Mutations in a nanobody designed against LiuR

The starting design is a 113-residue nanobody that sits against a mostly helical surface of LiuR, a predicted MerR-family transcriptional regulator from Geomicrobium. All structures and binding effects here are computed, not measured.

Target sequence: MAWTITELAQQFDVTTRTIRFYEEKGLIHPDRTDAGQRTYSKREFVRLRLILRGKRYGFSLSEIAEMIELFDVDRTEQKQLETTITYGRKKVAELNETIESFIALRDEMEEMLVTFEDKLQRINKLE

Starting nanobody: DVQLVESGGGLVQPGGSLRLSCAASESISIMSYDAWYRQGPGEQRELVAVIYYFGDTNYADSVKGRFTISRDNAKNMVYLLMSNLRPEDTAVYYCNRNDEEPWGQGTQVTVSS

The predicted pose of the binder on its target:
Amino acid sequence: MAWTITELAQQFDVTTRTIRFYEEKGLIHPDRTDAGQRTYSKREFVRLRLILRGKRYGFSLSEIAEMIELFDVDRTEQKQLETTITYGRKKVAELNETIESFIALRDEMEEMLVTFEDKLQRINKLE
Amino acid sequence: DVQLVESGGGLVQPGGSLRLSCAASESISIMSYDAWYRQGPGEQRELVAVIYYFGDTNYADSVKGRFTISRDNAKNMVYLLMSNLRPEDTAVYYCNRNDEEPWGQGTQVTVSS
């Protein structure tokens, strides 16, 4: 099957602008009909699915592009899973570091607010 | 090479149902898709349905709403459930991975009264 840009956008619930953006970034490579219309193959369907999954999990477009290229070179499920696990474990580690820094920030703000509340309470009591 | 073996074809009356099976020698990979094609007498092979690794499916307009493609990953099986069959569905049905060789022998479906 081949899709027009509108059909592909509808299939993935995205805008045609989004698909054109990925084309501009070199992630999607449409073919052309004899009449000059863009068409998208099953292979481009797979690439768009992977792009959208990677974005959902917070991967950059460059990381997604690297994974897709590795998958295209080695088409065995084993190697594709090993690559996915490697990138996924790295992303989880990055997320854990971000979570820890936000917890530290939240705790610092809470301590500062308690300090300010105590000062204000003392000011109100001394008149 | 992935080997794909079709089965389940037969003779059926118009309006009937039939379930085709495809046994794959290897599990599907992330960048792969499995598809059913059909070829009628004197016709070119045409795409009927496709299923992708993550479970997306697409259908030819001529079979949409009547045919359902599905997969059992544990058994490395792909199925085509055909309902409300018409004489024009008469063809040899092939399953294939990634639109690549080799193609199997196919399974004959004949819809006639």
């Amino acid at each position: 099957m081949a899709w027009t840009i509108t059909e592909l956008a509808q299939q993935f619930d995205v805008t045609t602008r989004t698909i054109r953006f990925y084309e501009e970034k070199g992630l999607i490579h449409p073919d052309r009909t004899d009449a000059g219309q863009r068409t998208y193959s099953k292979r481009e369907f797979v690439r768009l699915r992977l792009i959208l999954r990677g974005k959902r999990y917070g991967f950059s477009l460059s990381e997604i592009a690297e994974m897709i290229e590795l998958f295209d070179v080695d088409r065995t499920e084993q190697k594709q899973l090993e690559t996915t696990i490697t990138y996924g474990r790295k992303k989880v580690a990055e997320l854990n570091e971000t979570i820890e820094s936000f917890i530290a920030l939240r705790d610092e703000m809470e301590e500062m607010l308690v300090t300010f509340e105590d000062k204000l309470q003392r000011i109100n009591k001394l008149e | 090479d992935v080997q794909l073996v079709e089965s389940g074809g037969g003779l059926v009356q118009p309006g009937g149902s039939l379930r085709l099976s495809c046994a794959a020698s290897e599990s599907i990979s992330i960048m792969s898709y499995d598809a059913w094609y059909r070829q009628g007498p004197g016709e070119q092979r045409e795409l009927v349905a496709v299923i992708y690794y993550f479970g997306d499916t697409n259908y030819a307009d001529s079979v949409k709403g009547r045919f359902t493609i599905s997969r059992d990953n544990a058994k490395n099986m792909v199925y085509l459930l055909m309902s409300n069959l018409r004489p024009e569905d008469t063809a040899v049905y092939y399953c294939n991975r990634n639109d690549e060789e080799p193609w199997g022998q196919g399974t004959q479906v004949t819809v006639s009264s």

Numbering is sequential along each chain and follows no antibody scheme. In the binder's CDR1, I30 and M31 lie against target L50, F71 and Q80, while Y33 rests on target K42. In CDR2, Y52 covers target K42, F45 and V46, F54 meets target L50 and R53, and N58 touches target M1 and W3. Binder D56, D99 and E100 form salt bridges with target R49, K42 and R75, respectively. Each variant is made from the baseline, the best design so far, and compared with it.

Problem: Does I30Y in CDR1 impair binding to the target?

Solution: Yes, predicted binding is severely impaired. Binder I30 nestles against target L50, F71 and Q80, and its backbone hydrogen-bonds to Q80. The variant has no reliable pose, so its contacts are unknown, but the tyrosine ring may be too bulky for this spot.

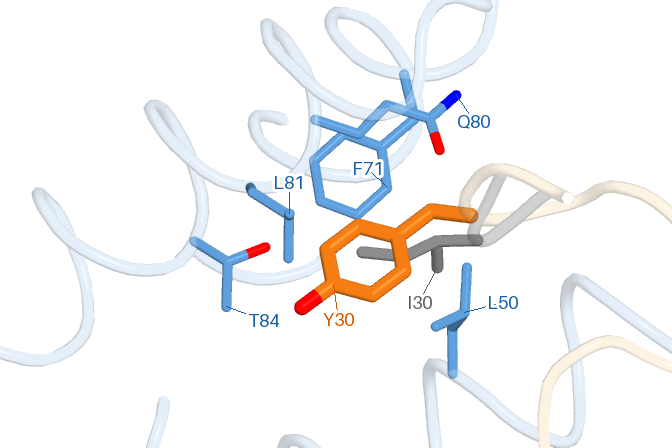
I30Y is overlaid on the baseline pose, with the old side chain gray, the new one orange and target residues, including L50, F71 and Q80, blue. These views use one predicted model apiece and draw its polar contacts as dashes; the description keeps to bonds found in a majority of the models.

Problem: Which binds more strongly, the baseline or a variant with Y33D in CDR1 and Y52I in CDR2?

Solution: The baseline is predicted to bind far more strongly. Both binder tyrosines lean on target K42, and Y52 also covers target F45 and V46. With both rings gone, the nanobody cannot be placed with confidence. This variant alone cannot show which mutation does the harm.

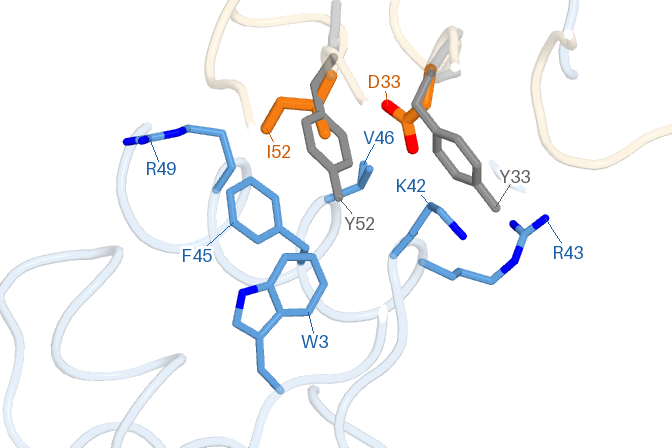
Y33D and Y52I are overlaid on the baseline pose near target K42, F45 and V46.

Problem: What is the likely effect of Y33L?

Solution: A large loss in binding is predicted. The binder's tyrosine lies against target K42, whereas the leucine variant finds no dependable pose. Leucine is nonpolar too, which suggests that this position needs the reach or flat face of a ring.

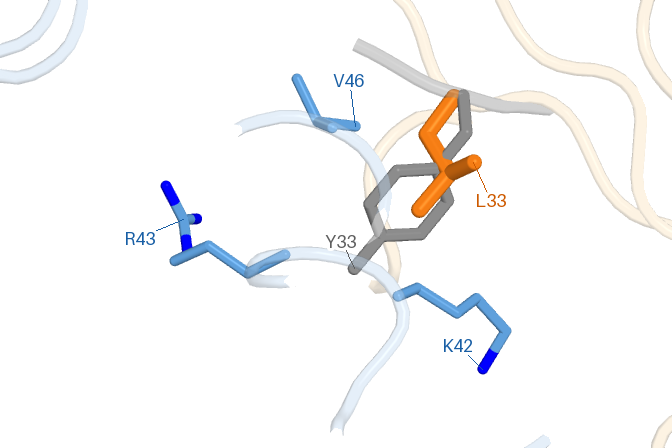
Y33L is superimposed on the baseline pose beside target K42, R43 and V46.

Problem: Does Y33D on its own leave binding intact?

Solution: No, it greatly impairs predicted binding, even with binder Y52 retained. Aspartate could in principle pair with target K42, but no convincing pose emerges. A short acid apparently cannot substitute for a ring lying along the lysine.

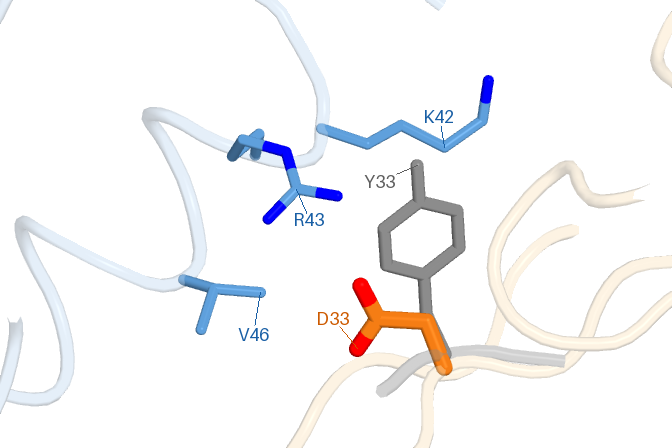
Y33D is shown on the baseline pose with target K42, R43 and V46.

Problem: Assume S27P is introduced in CDR1. Is binding predicted to drop?

Solution: No, it is predicted to stay about level. Binder S27 hydrogen-bonds to target E77, and proline gives up that bond while packing against the same residue. Either the bond matters little or the packing compensates. The mutation is not carried forward.

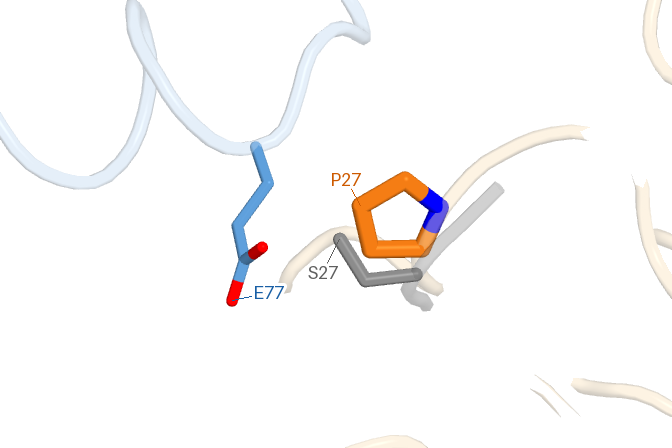
S27P is shown beside target E77.

Problem: Does I30E impair binding?

Solution: Yes, computed binding falls steeply. Isoleucine's packing against target L50, F71 and Q80 gives way to an uncertain pose. A plausible reason is the cost of stripping water from a charged side chain next to leucine and phenylalanine. The starting design remains the baseline.

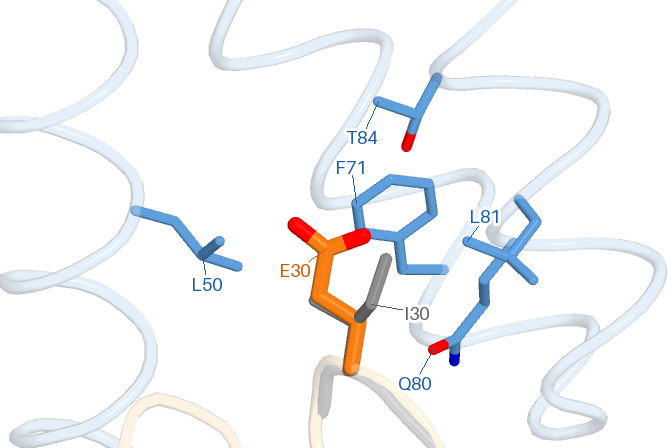
I30E is overlaid on the baseline pose among target L50, F71 and Q80.

Problem: Rank N58E, in CDR2, against the baseline: which binds more strongly?

Solution: The variant is predicted to be stronger. Binder N58 touches target M1 and W3, while E58 keeps only W3. Elsewhere, binder Y53 gains packing and a hydrogen bond with target E77, and binder M31, F54 and D56 lose touch with target V46, L50 and F45, respectively. These mixed changes do not clearly explain the gain. N58E joins the baseline.

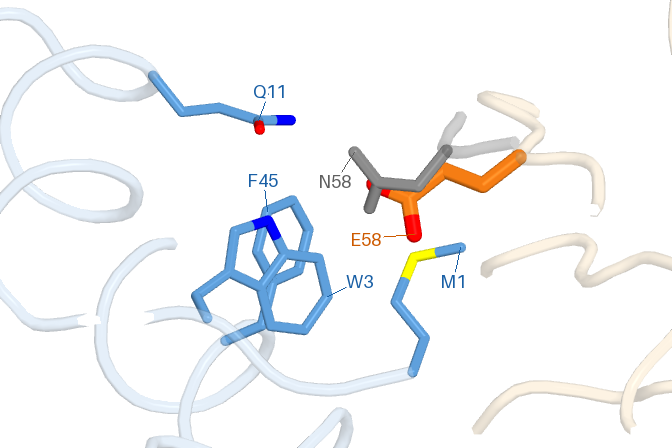
N58E is shown with target M1, W3, Q11 and F45.

Problem: What is the likely effect of Y33G?

Solution: Expect a large loss in binding. Glycine removes the whole side chain that rests on target K42, and the variant's placement becomes unreliable. Lost packing and a floppier CDR1 may both contribute.

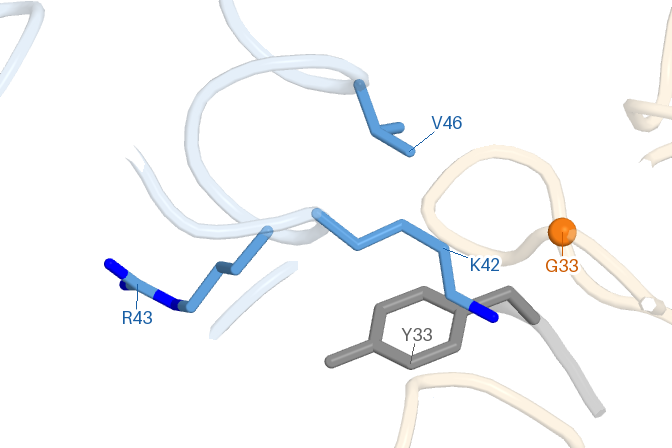
Y33G is shown near target K42, R43 and V46.

Problem: Do M31L in CDR1 and Y52F in CDR2 together leave binding intact?

Solution: Yes, and they improve predicted binding. Binder M31 contacts target L50, F71 and Q80, with a backbone hydrogen bond to Q80. L31 keeps only F71 of these and adds target R47. Binder Y52, which in this baseline covers target F45 and V46, becomes a phenylalanine that also reaches K42.

Binder F54 and D56 regain target L50 and F45, respectively, while binder S29 leaves target T76. The less polar replacements may fit this largely nonpolar patch better, but neither can be credited separately. Both join N58E in the baseline.

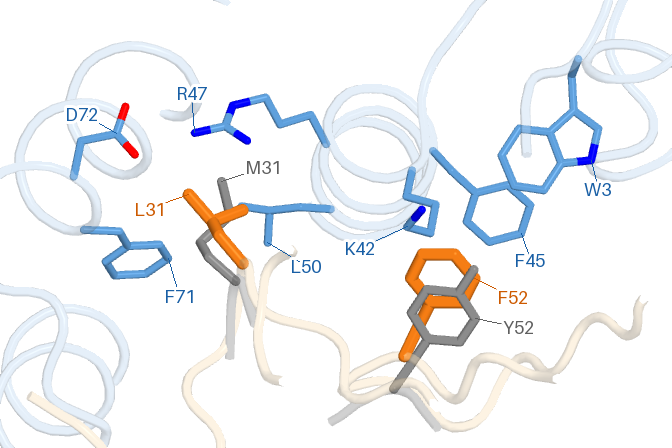
M31L and Y52F are shown among target K42, F45, R47, L50 and F71.

Problem: Assume F52L is introduced. Is binding predicted to drop?

Solution: Yes, a drop is predicted. Leucine keeps target F45 and V46 but loses K42. Binder F54 also slips off target R49, and binder D56 off target F45. The ring seems to span this stretch of helix better than a smaller aliphatic group does, and F52 stays.

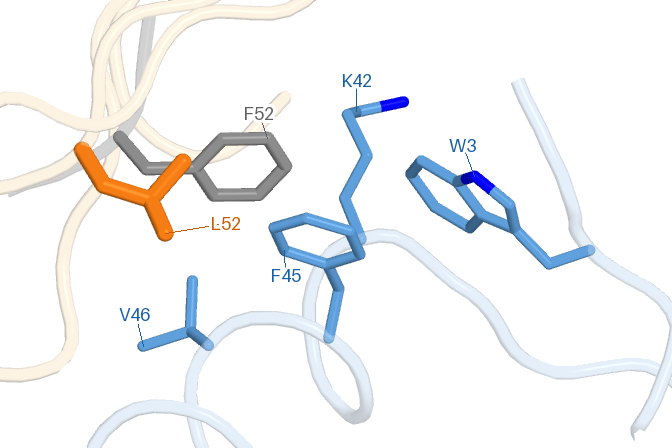
F52L is shown with target W3, K42, F45 and V46.

Problem: Does combining S32P in CDR1 with Y59D in CDR2 impair binding?

Solution: Yes, modelled binding suffers badly. Binder S32 only grazes target V46, as binder Y59 does target M1, so direct contacts explain little, and the variant has no trustworthy pose. Proline might distort CDR1, or aspartate might unsettle the surroundings of CDR2; the effects cannot be separated.

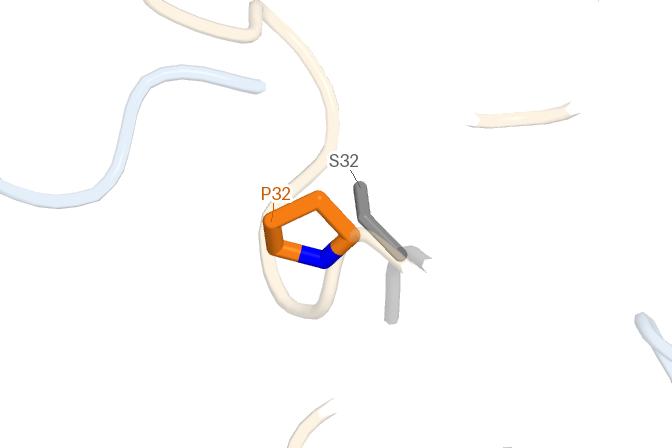
S32P is overlaid on the baseline pose, with no target residue near enough to draw.

Problem: Which binds more strongly, the baseline or a variant with F54P in CDR2 and N98H in CDR3?

Solution: The baseline, by a wide predicted margin. Binder F54 lies across target R49, L50 and R53, whereas binder N98 merely brushes target R75. The variant cannot be positioned reliably. Trading a well-packed ring for a backbone-constraining proline is the more obvious suspect, but N98H may share the blame.

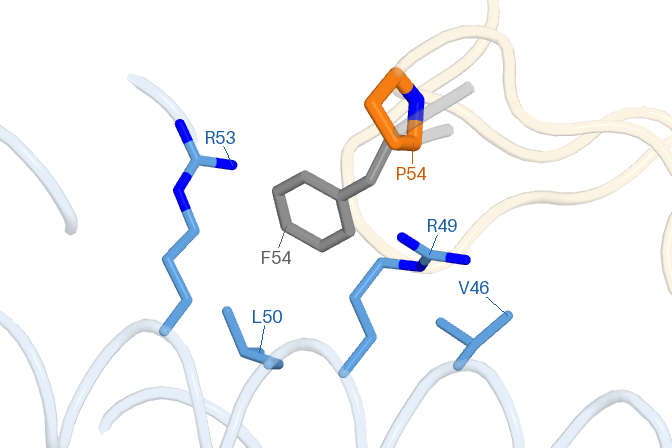
F54P is shown beside target V46, R49, L50 and R53.

Problem: What is the likely effect of Y33W?

Solution: A gain in binding is predicted. Tyrosine packs only against target K42, while tryptophan extends to R43 and V46 as well. Binder L31 also picks up target V46, though binder S29 loses its packing with target E77. Given the results for leucine, aspartate and glycine, a broad aromatic face appears to be what suits this site. Y33W joins the baseline.

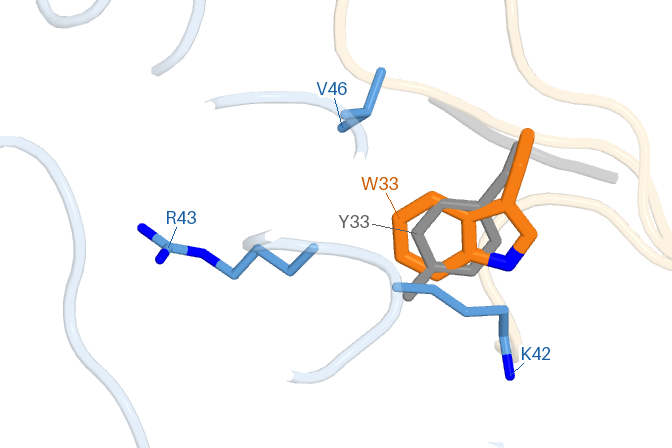
Y33W is shown with target K42, R43 and V46.

Problem: Do the reversions W33Y and E58N together leave binding intact?

Solution: No, they impair predicted binding. Binder Y33 keeps target K42 but gives up R43 and V46. In the current baseline, binder E58 touches target M1 and W3 and hydrogen-bonds to target Q11. The shorter asparagine retains the packing without the bond.

Binder L31 also loses target V46, R47 and L50, while binder S29 regains target E77. The result agrees with the earlier gains at both positions, without showing each one's share. W33 and E58 stay.

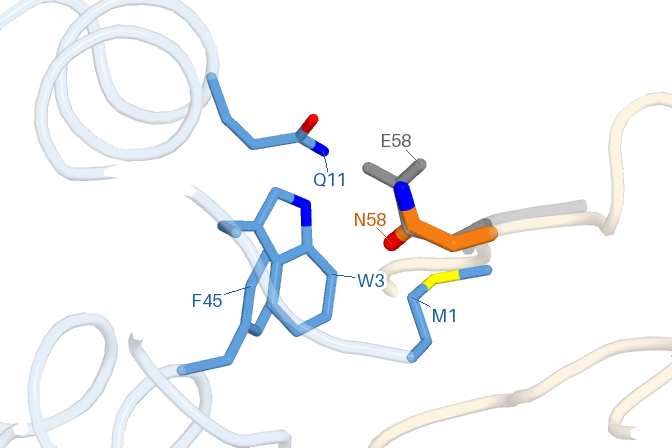
E58N is shown near target M1, W3, Q11 and F45.

Problem: Assume F54I is introduced. Is binding predicted to drop?

Solution: Yes, it is predicted to drop sharply. Binder F54 now covers target V46, R49, L50 and R53. Isoleucine packs against only V46 and R49, though its backbone hydrogen-bonds to R53. Binder L31 loses target R47, and binder W33 loses target V46.

New packing of binder I30 with target L50 and a hydrogen bond from binder Y37 to target K42 do not make up the difference. The ring probably matters because it can cover both the leucine and the long arginine side chains.

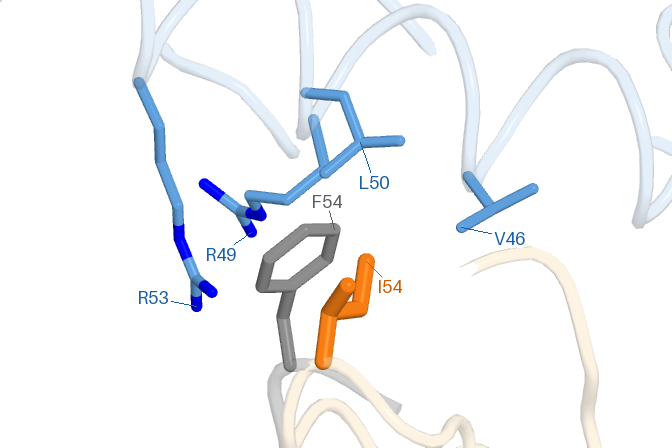
F54I is shown against target V46, R49, L50 and R53.

Problem: Does I30Q impair binding?

Solution: Yes, predicted binding is far weaker. In this baseline, binder I30 contacts target F71 and Q80, with its backbone hydrogen-bonded to Q80. Glutamine retains only F71. Since it is neutral, charge is unlikely to be the whole difficulty at this position. Taken with tyrosine and glutamate, it suggests that a compact nonpolar side chain helps seat the loop.

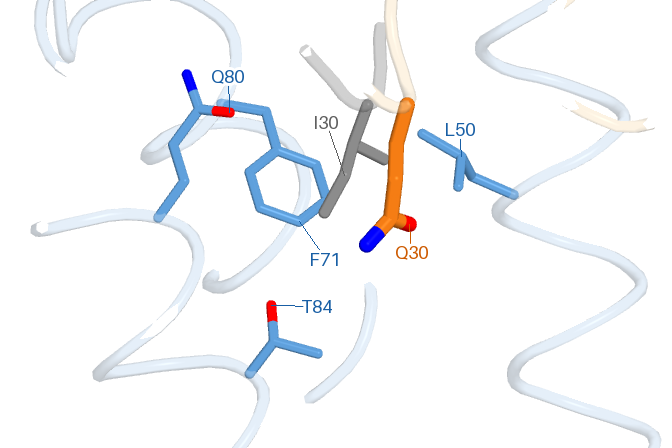
I30Q is shown with target L50, F71, Q80 and T84.

The best design overall carries M31L, Y33W, Y52F and N58E. It is predicted to bind far better than the starting design, and its interface is modelled with confidence.

Final nanobody: DVQLVESGGGLVQPGGSLRLSCAASESISILSWDAWYRQGPGEQRELVAVIFYFGDTEYADSVKGRFTISRDNAKNMVYLLMSNLRPEDTAVYYCNRNDEEPWGQGTQVTVSS

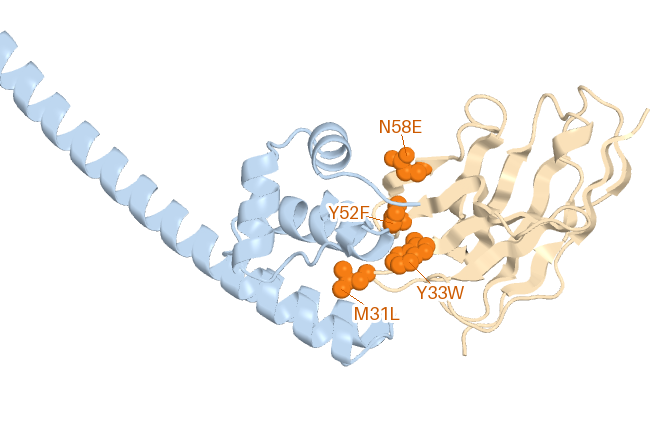
The final complex has the target in pale blue and the binder in pale orange, with M31L, Y33W, Y52F and N58E as orange spheres.

For this target, the predictions favor aromatic binder side chains along the helix running through target K42 to R53. Binder position 33 does best with tryptophan, over target K42, R43 and V46. Phenylalanine suits binder position 52, against target K42, F45 and V46, and position 54, against target V46, R49, L50 and R53. Beside target F71, they favor the aliphatic binder residues I30 and L31, although the advantage of L31 and F52 over the starting residues is seen only as a pair.

Around this core, glutamate is favored at binder position 58, where it ends up hydrogen-bonded to target Q11. The salt bridges of binder D56, D99 and E100 persist, but their importance is untested, and position 27 tolerates proline. In the binder, the predictions argue against non-aromatic replacements at 33, 52 or 54, even hydrophobic ones, and against bulky, polar or charged residues at 30. S32P with Y59D and F54P with N98H are also disfavored as combinations.